The surface this binder covers lies on a CoA-binding protein from Actinomycetota. It spans helices and neighbouring loops, where hydrophobic side chains sit among acidic and basic ones. The binder is an 82-residue minibinder that meets it with its second and fourth helices.

Target sequence: MLKERAAVIAVVGATDHLEKYGAIIYRDLKGRGHRVLAVNPNTETVDDDPAYPSLRDLPEKPDIVDFVVPADIGLGVAKTAVASGLNNIWLQPGAESRELISFLEQSGLDYDYDSCIMVQARHARASR

Starting binder: SPLIDRLSPRQLRQLRRYIDFAEDVVREMREEGASEEDIQEVIRIAEKRYDAFLQSRDLIDLMRGIAEINQVADEAIARARQ

The predicted pose of the binder on its target:
């Protein structure tokens, strides 16, 4: 998916705090031509785009949900993803925990972890 | 390097992924006809962030490296395609 074409990617933890992973990842994916959706309940905008407080509030269904938050917060977000019929969870390095991974497995979601999405998303082409 | 010996298994795995990423990007840049000047800039960034990570042991240094390399490589490939 990421290697062949632009995707719709929800970035959970997107932010304008430029020192944080969520700011780095959001801008990188956007700059590559992906459709990025910022999920952050504590801000109204990220990189001049709307930010949404929850996965429930997204204006379209993401192809991938990228988790860039601590695993205890991520567990709550993963429960919302299940309730919202979302799939394809990507846990950034450091966002995983045994508890979160166990939840994703028990829920039957497709997921990846231990790898940075920016590496895999490098091969995407700008959408036309 | 003695600093490498202090890395956890996860840190070593992420460092290896970072090195592989940088090598893959340089290979792509050469295939796409990017200038040697642009390729050396990517290598410089890769080495800078590698060294920073060895000092900090904070994965954010590697993540910054990935984003910076992506940006330079994209611009270089775009120039080469013109």
């Amino acid at each position: 998916m990421l290697k062949e074409r632009a995707a719709v990617i929800a970035v959970v933890g997107a932010t304008d705090h430029l020192e944080k992973y969520g700011a780095i990842i959001y801008r990188d994916l956007k700059g590559r031509g992906h459709r990025v959706l910022a999920v952050n309940p504590n801000t109204e905008t990220v990189d001049d785009d709307p930010a949404y407080p929850s996965l429930r509030d997204l204006p379209e269904k993401p192809d991938i949900v990228d988790f860039v938050v601590p695993a205890d917060i991520g567990l709550g977000v993963a429960k919302t993803a299940v309730a919202s019929g979302l799939n394809n969870i990507w846990l950034q390095p450091g966002a995983e925990s045994r508890e979160l991974i166990s939840f994703l497995e028990q829920s039957g979601l497709d997921y990846d972890y231990d790898s940075c999405i920016m590496v895999q998303a490098r091969h995407a082409r700008a959408s036309r | 390097s003695p600093l490498i010996d202090r890395l956890s298994p996860r840190q070593l795995r992420q460092l290896r992924r970072y090195i592989d990423f940088a090598e893959d990007v340089v290979r792509e840049m050469r295939e796409e006809g990017a200038s040697e000047e642009d390729i050396q800039e990517v290598i410089r960034i890769a080495e800078k962030r590698y060294d920073a990570f060895l000092q900090s042991r904070d994965l954010i240094d590697l993540m910054r490296g990935i984003a910076e390399i992506n940006q330079v490589a994209d611009e270089a490939i775009a120039r080469a395609r013109q």

The structures are computed rather than measured, and every effect on binding is a judgement drawn from how a structure prediction model rated the interface. Each trial mutates the best design so far, which we will call the parent.

We begin with R17->N on binder helix 2, where the arginine forms a salt bridge with target D114 and hydrogen bonds to its backbone. The modelled interaction is essentially unchanged, so the parent stays. Asparagine keeps the backbone bond without the salt bridge, suggesting that positive charge is dispensable here.

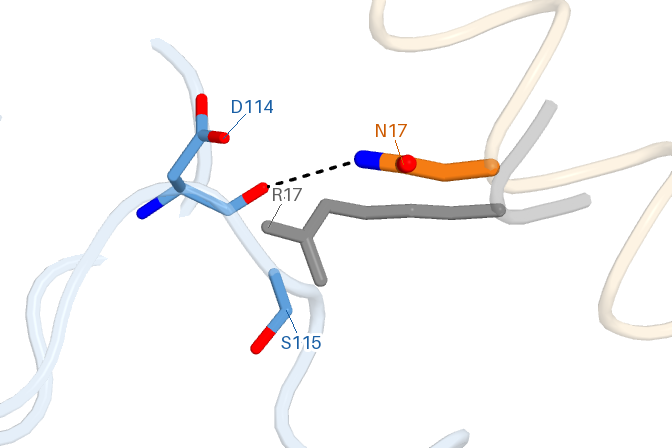
Binder R17->N beside target D114 and S115, with the old side chain gray, the new one orange and target residues blue. Throughout, dashed lines are the polar contacts of just the one model drawn; the text follows the consensus of the predictions, so the two can differ.

Trial 2 is F21->L, one turn along, where the binder's ring rests against target V119 and R122. This design underperforms in silico. Leucine reaches V119 but not R122, and some polar contacts on helix 4 disappear. The broader ring is probably needed to span both residues.

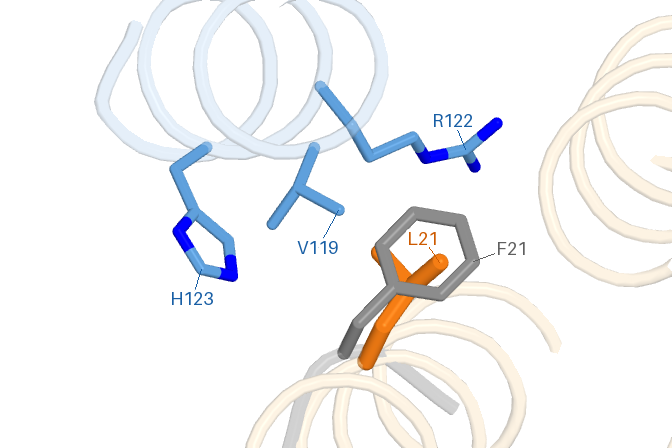
Binder F21->L with target V119, R122 and H123.

In trial 3, R13->Y replaces a binder arginine that lies against target D114 and pairs with its charge. The modelled interaction gets weaker. Tyrosine hydrogen bonds to D114 but cannot form a salt bridge, and binder Q14 and R17 also lose bonds to that aspartate. The charge pair may steady this whole cluster.

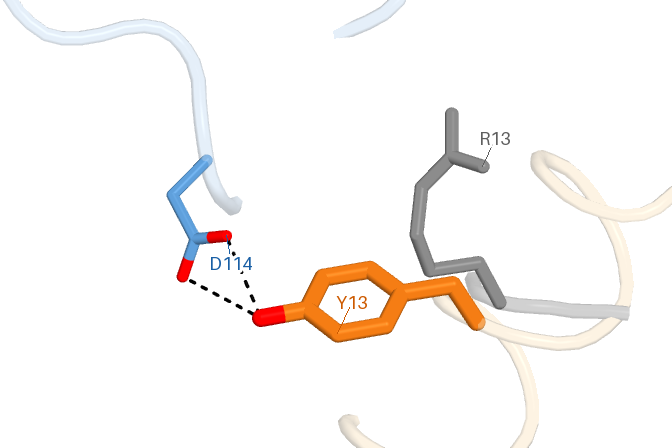
Binder R13->Y with target D114.

Trial 4 moves to helix 4 with A67->L, at an alanine that only grazes target I24, D28 and M118. The result underperforms by a wide margin in silico. Leucine presses against I24 and D28, while binder N70 loses its bond to D28 and binder D74 its salt bridge to target R32. Added bulk plausibly disturbs these polar pairs.

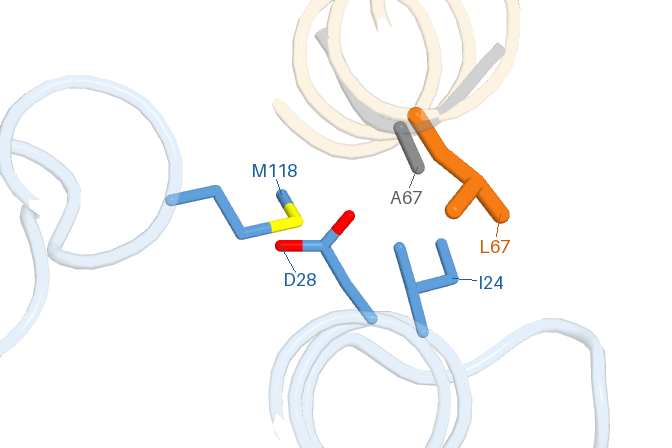
Binder A67->L with target I24, D28 and M118.

Trial 5 makes M63->Y on the same helix, where methionine nestles among target Y21, C116 and M118. The tyrosine design outperforms in silico and becomes the parent. Its ring keeps those neighbours, adds I24 and I25, and hydrogen bonds to Q92. It seems to fill the hydrophobic patch more fully while offering a hydroxyl to its polar edge.

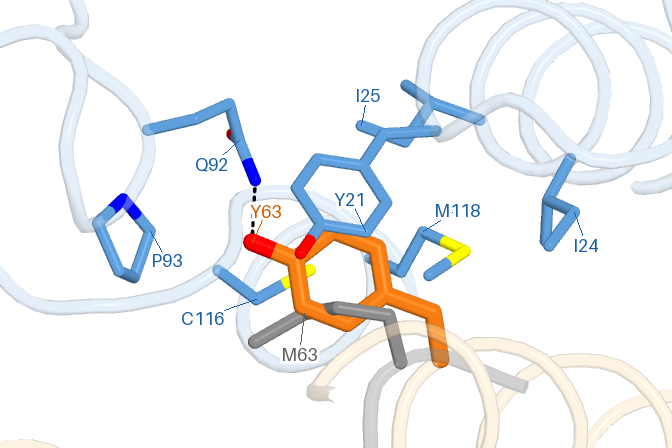
Binder M63->Y among target Y21, I24, I25, Q92, P93, C116 and M118.

In this new parent, binder A67 sits against target D28, and trial 6 tries A67->Y. The modelled interaction weakens. Tyrosine touches target I24, R27 and D28, but more contact need not mean a better fit, and the space may suit only a small residue.

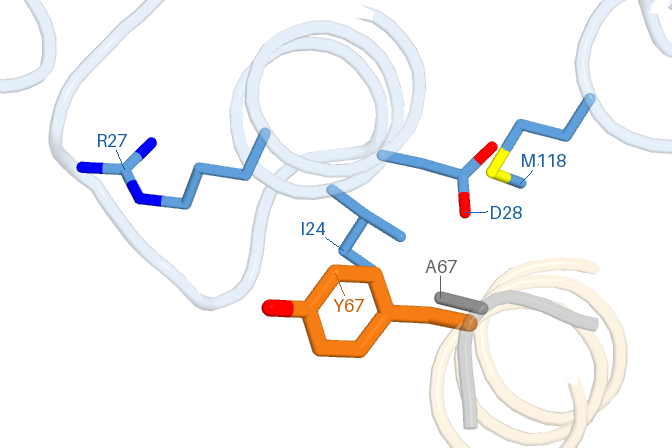
Binder A67->Y with target I24, R27, D28 and M118.

Trial 7 combines R13->Y, at the binder's salt bridge to target D114, with Y63->L, at the ring that fills the hydrophobic patch and bonds to Q92. In silico, the pair underperforms. Y13 hardly reaches D114, L63 gives up target I25 and Q92, and binder Q14 loses its contacts. Since R13->Y was already unfavourable alone, we cannot isolate the leucine's share.

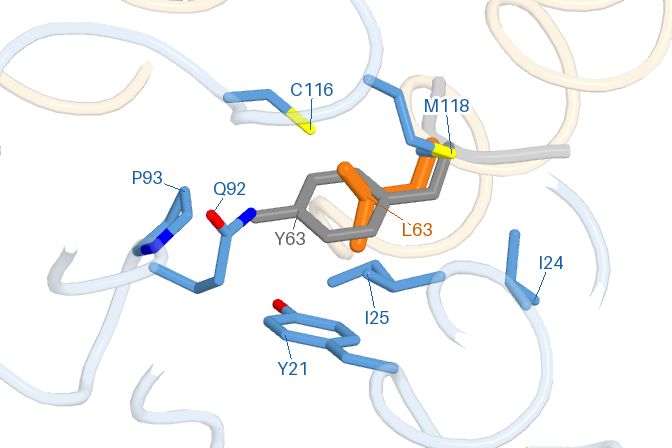
Binder Y63->L among target Y21, I24, I25, Q92, P93, C116 and M118.

Trial 8 pairs Q14->R with R57->Q. Binder Q14 touches target P93 and hydrogen bonds to D114, while R57, in a binder loop, has no lasting target contact. The modelled interaction gets stronger, and both mutations enter the parent. R14 bonds to the backbone of target Y113, and Q57 makes no stable contact. Elsewhere, binder L59 settles against target P93, and binder I60 regains a backbone bond to target Y21 that was lost in trial 5. Arginine's reach may help, but neither mutation is tested alone.

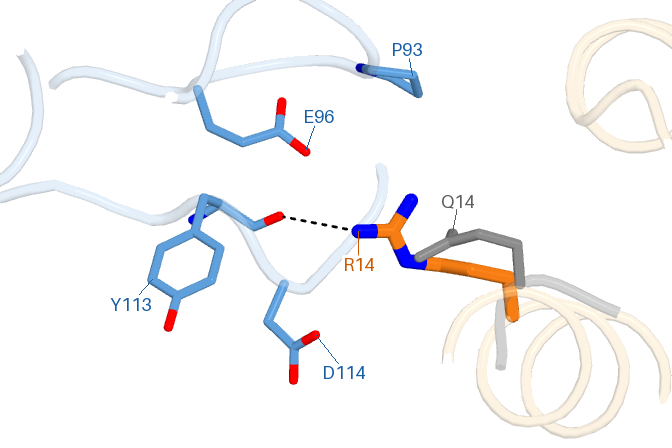
Binder Q14->R with target P93, E96, Y113 and D114.

For trial 9 we have R13->S and N70->L, at the binder's salt bridge to target D114 and its hydrogen bonds to D28 and R122. A much weaker modelled interaction follows. Serine falls out of contact, and leucine lies against target M118 and R122 without hydrogen bonding. Both changes leave charged target groups with fewer partners, so either could be responsible.

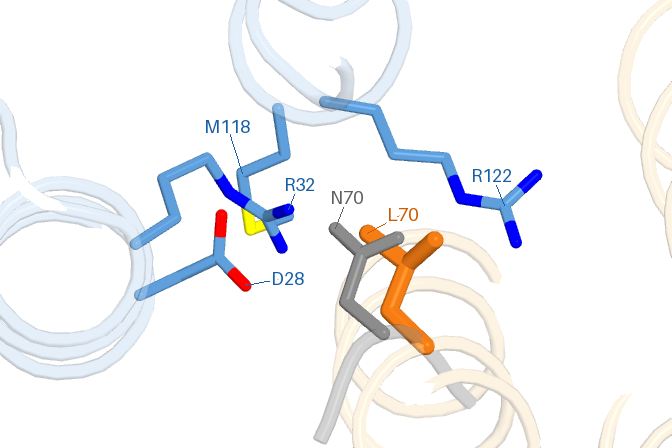
Binder N70->L with target D28, R32, M118 and R122.

Trial 10 is A67->R, again at the binder alanine resting on target D28. It heavily underperforms the parent in silico. Arginine touches target I24, R27 and D28 but forms no salt bridge with the aspartate. Aliphatic, aromatic and charged replacements have now all fared worse, which points to size as the likely problem.

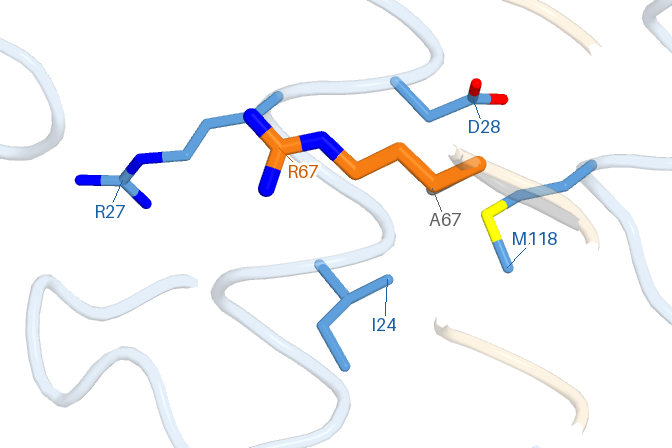
Binder A67->R with target I24, R27, D28 and M118.

Trial 11 makes Y63->I, where the binder's tyrosine now touches target Y21, I25, P93, C116 and M118 and bonds to Q92. Here the modelled interaction gets far weaker. Isoleucine contacts Y21, I24, C116 and M118, but misses I25, P93 and Q92. A short, branched side chain apparently cannot match the ring's reach or replace its hydroxyl.

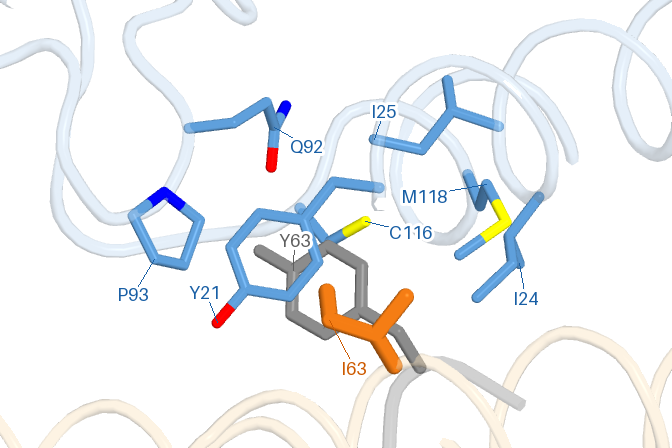
Binder Y63->I among target Y21, I24, I25, Q92, P93, C116 and M118.

With R17->E, trial 12 reverses the charge of a binder residue that salt bridges to target D114 and bonds to its backbone. This version outperforms in silico and takes over as the parent. Glutamate lies along target S115, C116 and V119 and hydrogen bonds to the C116 backbone, while binder R14 trades its Y113 bond for contact with S115. A close fit along this loop may matter more than the lost salt bridge.

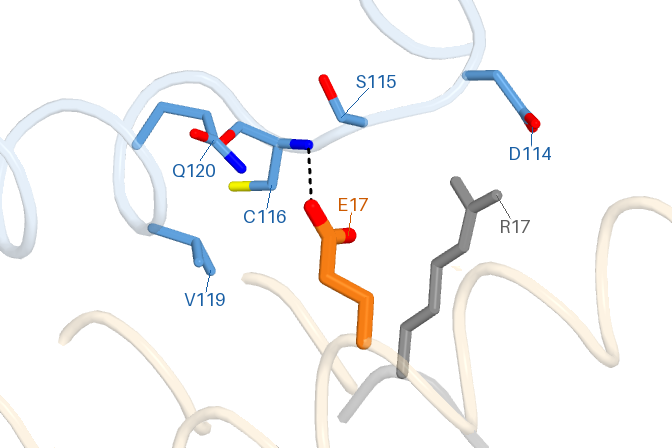
Binder R17->E with target D114, S115, C116, V119 and Q120.

Trial 13 brings R13->L together with N70->Q. Binder R13 still pairs with target D114, and N70 bonds to target D28 and R122 while touching R32. The modelled interaction weakens sharply. Leucine touches D114 without a charge to offer, whereas glutamine keeps the asparagine's bonds and adds one to R32. The lost salt bridge is the likelier cause, given trial 3, though the longer amide may also contribute.

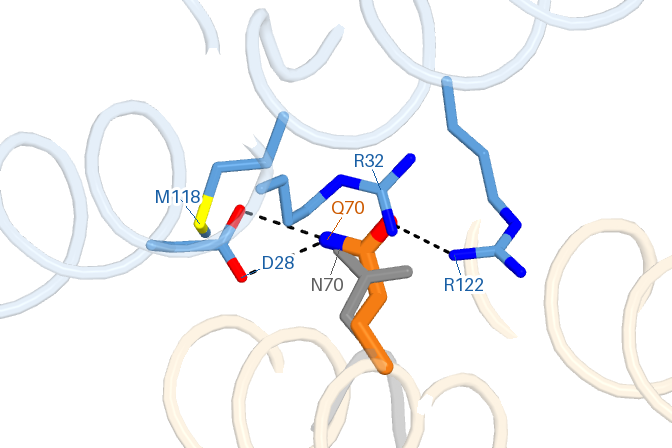
Binder N70->Q with target D28, R32, M118 and R122.

Trial 14 tests E17->M, at the binder glutamate that lines target S115, C116 and V119 and bonds to the C116 backbone. The design underperforms substantially in silico. Methionine still touches S115 and C116 but loses V119 and the hydrogen bond, and the contacts of binder R10 and R14 shift. This position seems to need a polar tip.

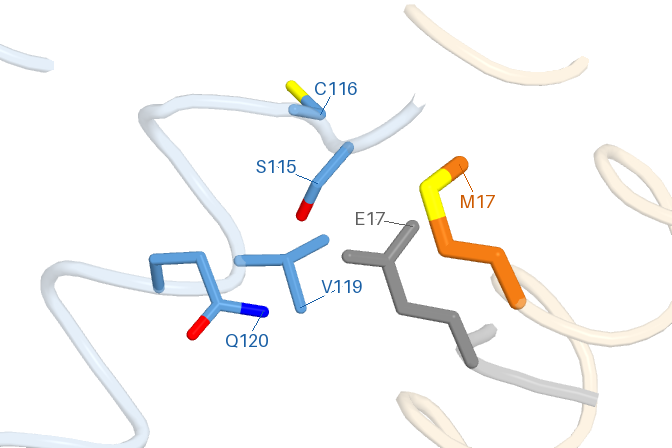
Binder E17->M with target S115, C116, V119 and Q120.

Trial 15 couples R10->T with L59->Q. Binder R10 forms a salt bridge with target E96 and bonds to the Y113 backbone, while L59 leans on target P93. The modelled interaction comes out much weaker. Neither new residue holds a target contact, and binder R14 and E17 both leave target S115. Losing the charge pair, the hydrophobic contact or both could explain it.

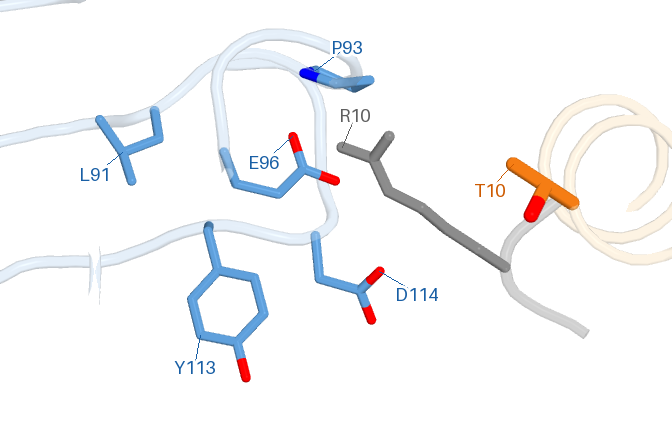
Binder R10->T with target L91, P93, E96, Y113 and D114.

Trial 16 is E17->Q, exchanging the binder's acid, which lies along target S115, C116 and V119, for its amide. In silico it performs on a par with the parent, which we keep. Glutamine touches S115 and bonds to the D114 backbone in place of the C116 backbone. Negative charge therefore looks optional, and a polar side chain of this length appears sufficient.

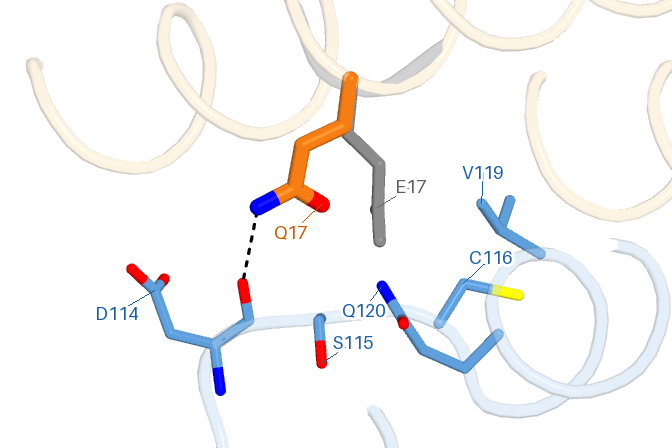
Binder E17->Q with target D114, S115, C116, V119 and Q120.

The best design overall comes from trial 12 and carries Q14->R, R17->E, R57->Q and M63->Y. It far outperforms the starting binder in silico, with a confidently predicted interface.

Final binder: SPLIDRLSPRQLRRLREYIDFAEDVVREMREEGASEEDIQEVIRIAEKRYDAFLQSQDLIDLYRGIAEINQVADEAIARARQ

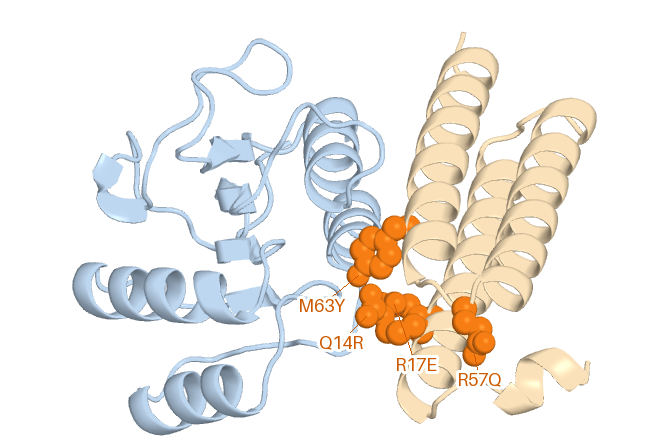
The final complex, with the target pale blue, the binder pale orange and the side chains that differ from the start as orange spheres.

So what does this target want? On binder helix 4, the predictions favour tyrosine at 63, filling the patch around target Y21, I25, C116 and M118 and bonding to Q92. They favour alanine at 67, where every larger residue tried weakens the modelled interaction. Binder I60 and I66 add hydrophobic contact, and N70 and D74 meet the charged group of target D28, R32 and R122, though none of these is tested alone.

On helix 2, the predictions favour arginine at 13 for target D114, phenylalanine at 21 across V119 and R122, and glutamate or glutamine at 17 to bond with the loop backbone. Binder R10, R14 and L59 also look worth keeping, on the evidence of paired mutations. What they disfavour is bulk at 67, smaller aliphatic residues at 21 and 63, loss of charge at 13, and a nonpolar side chain at 17.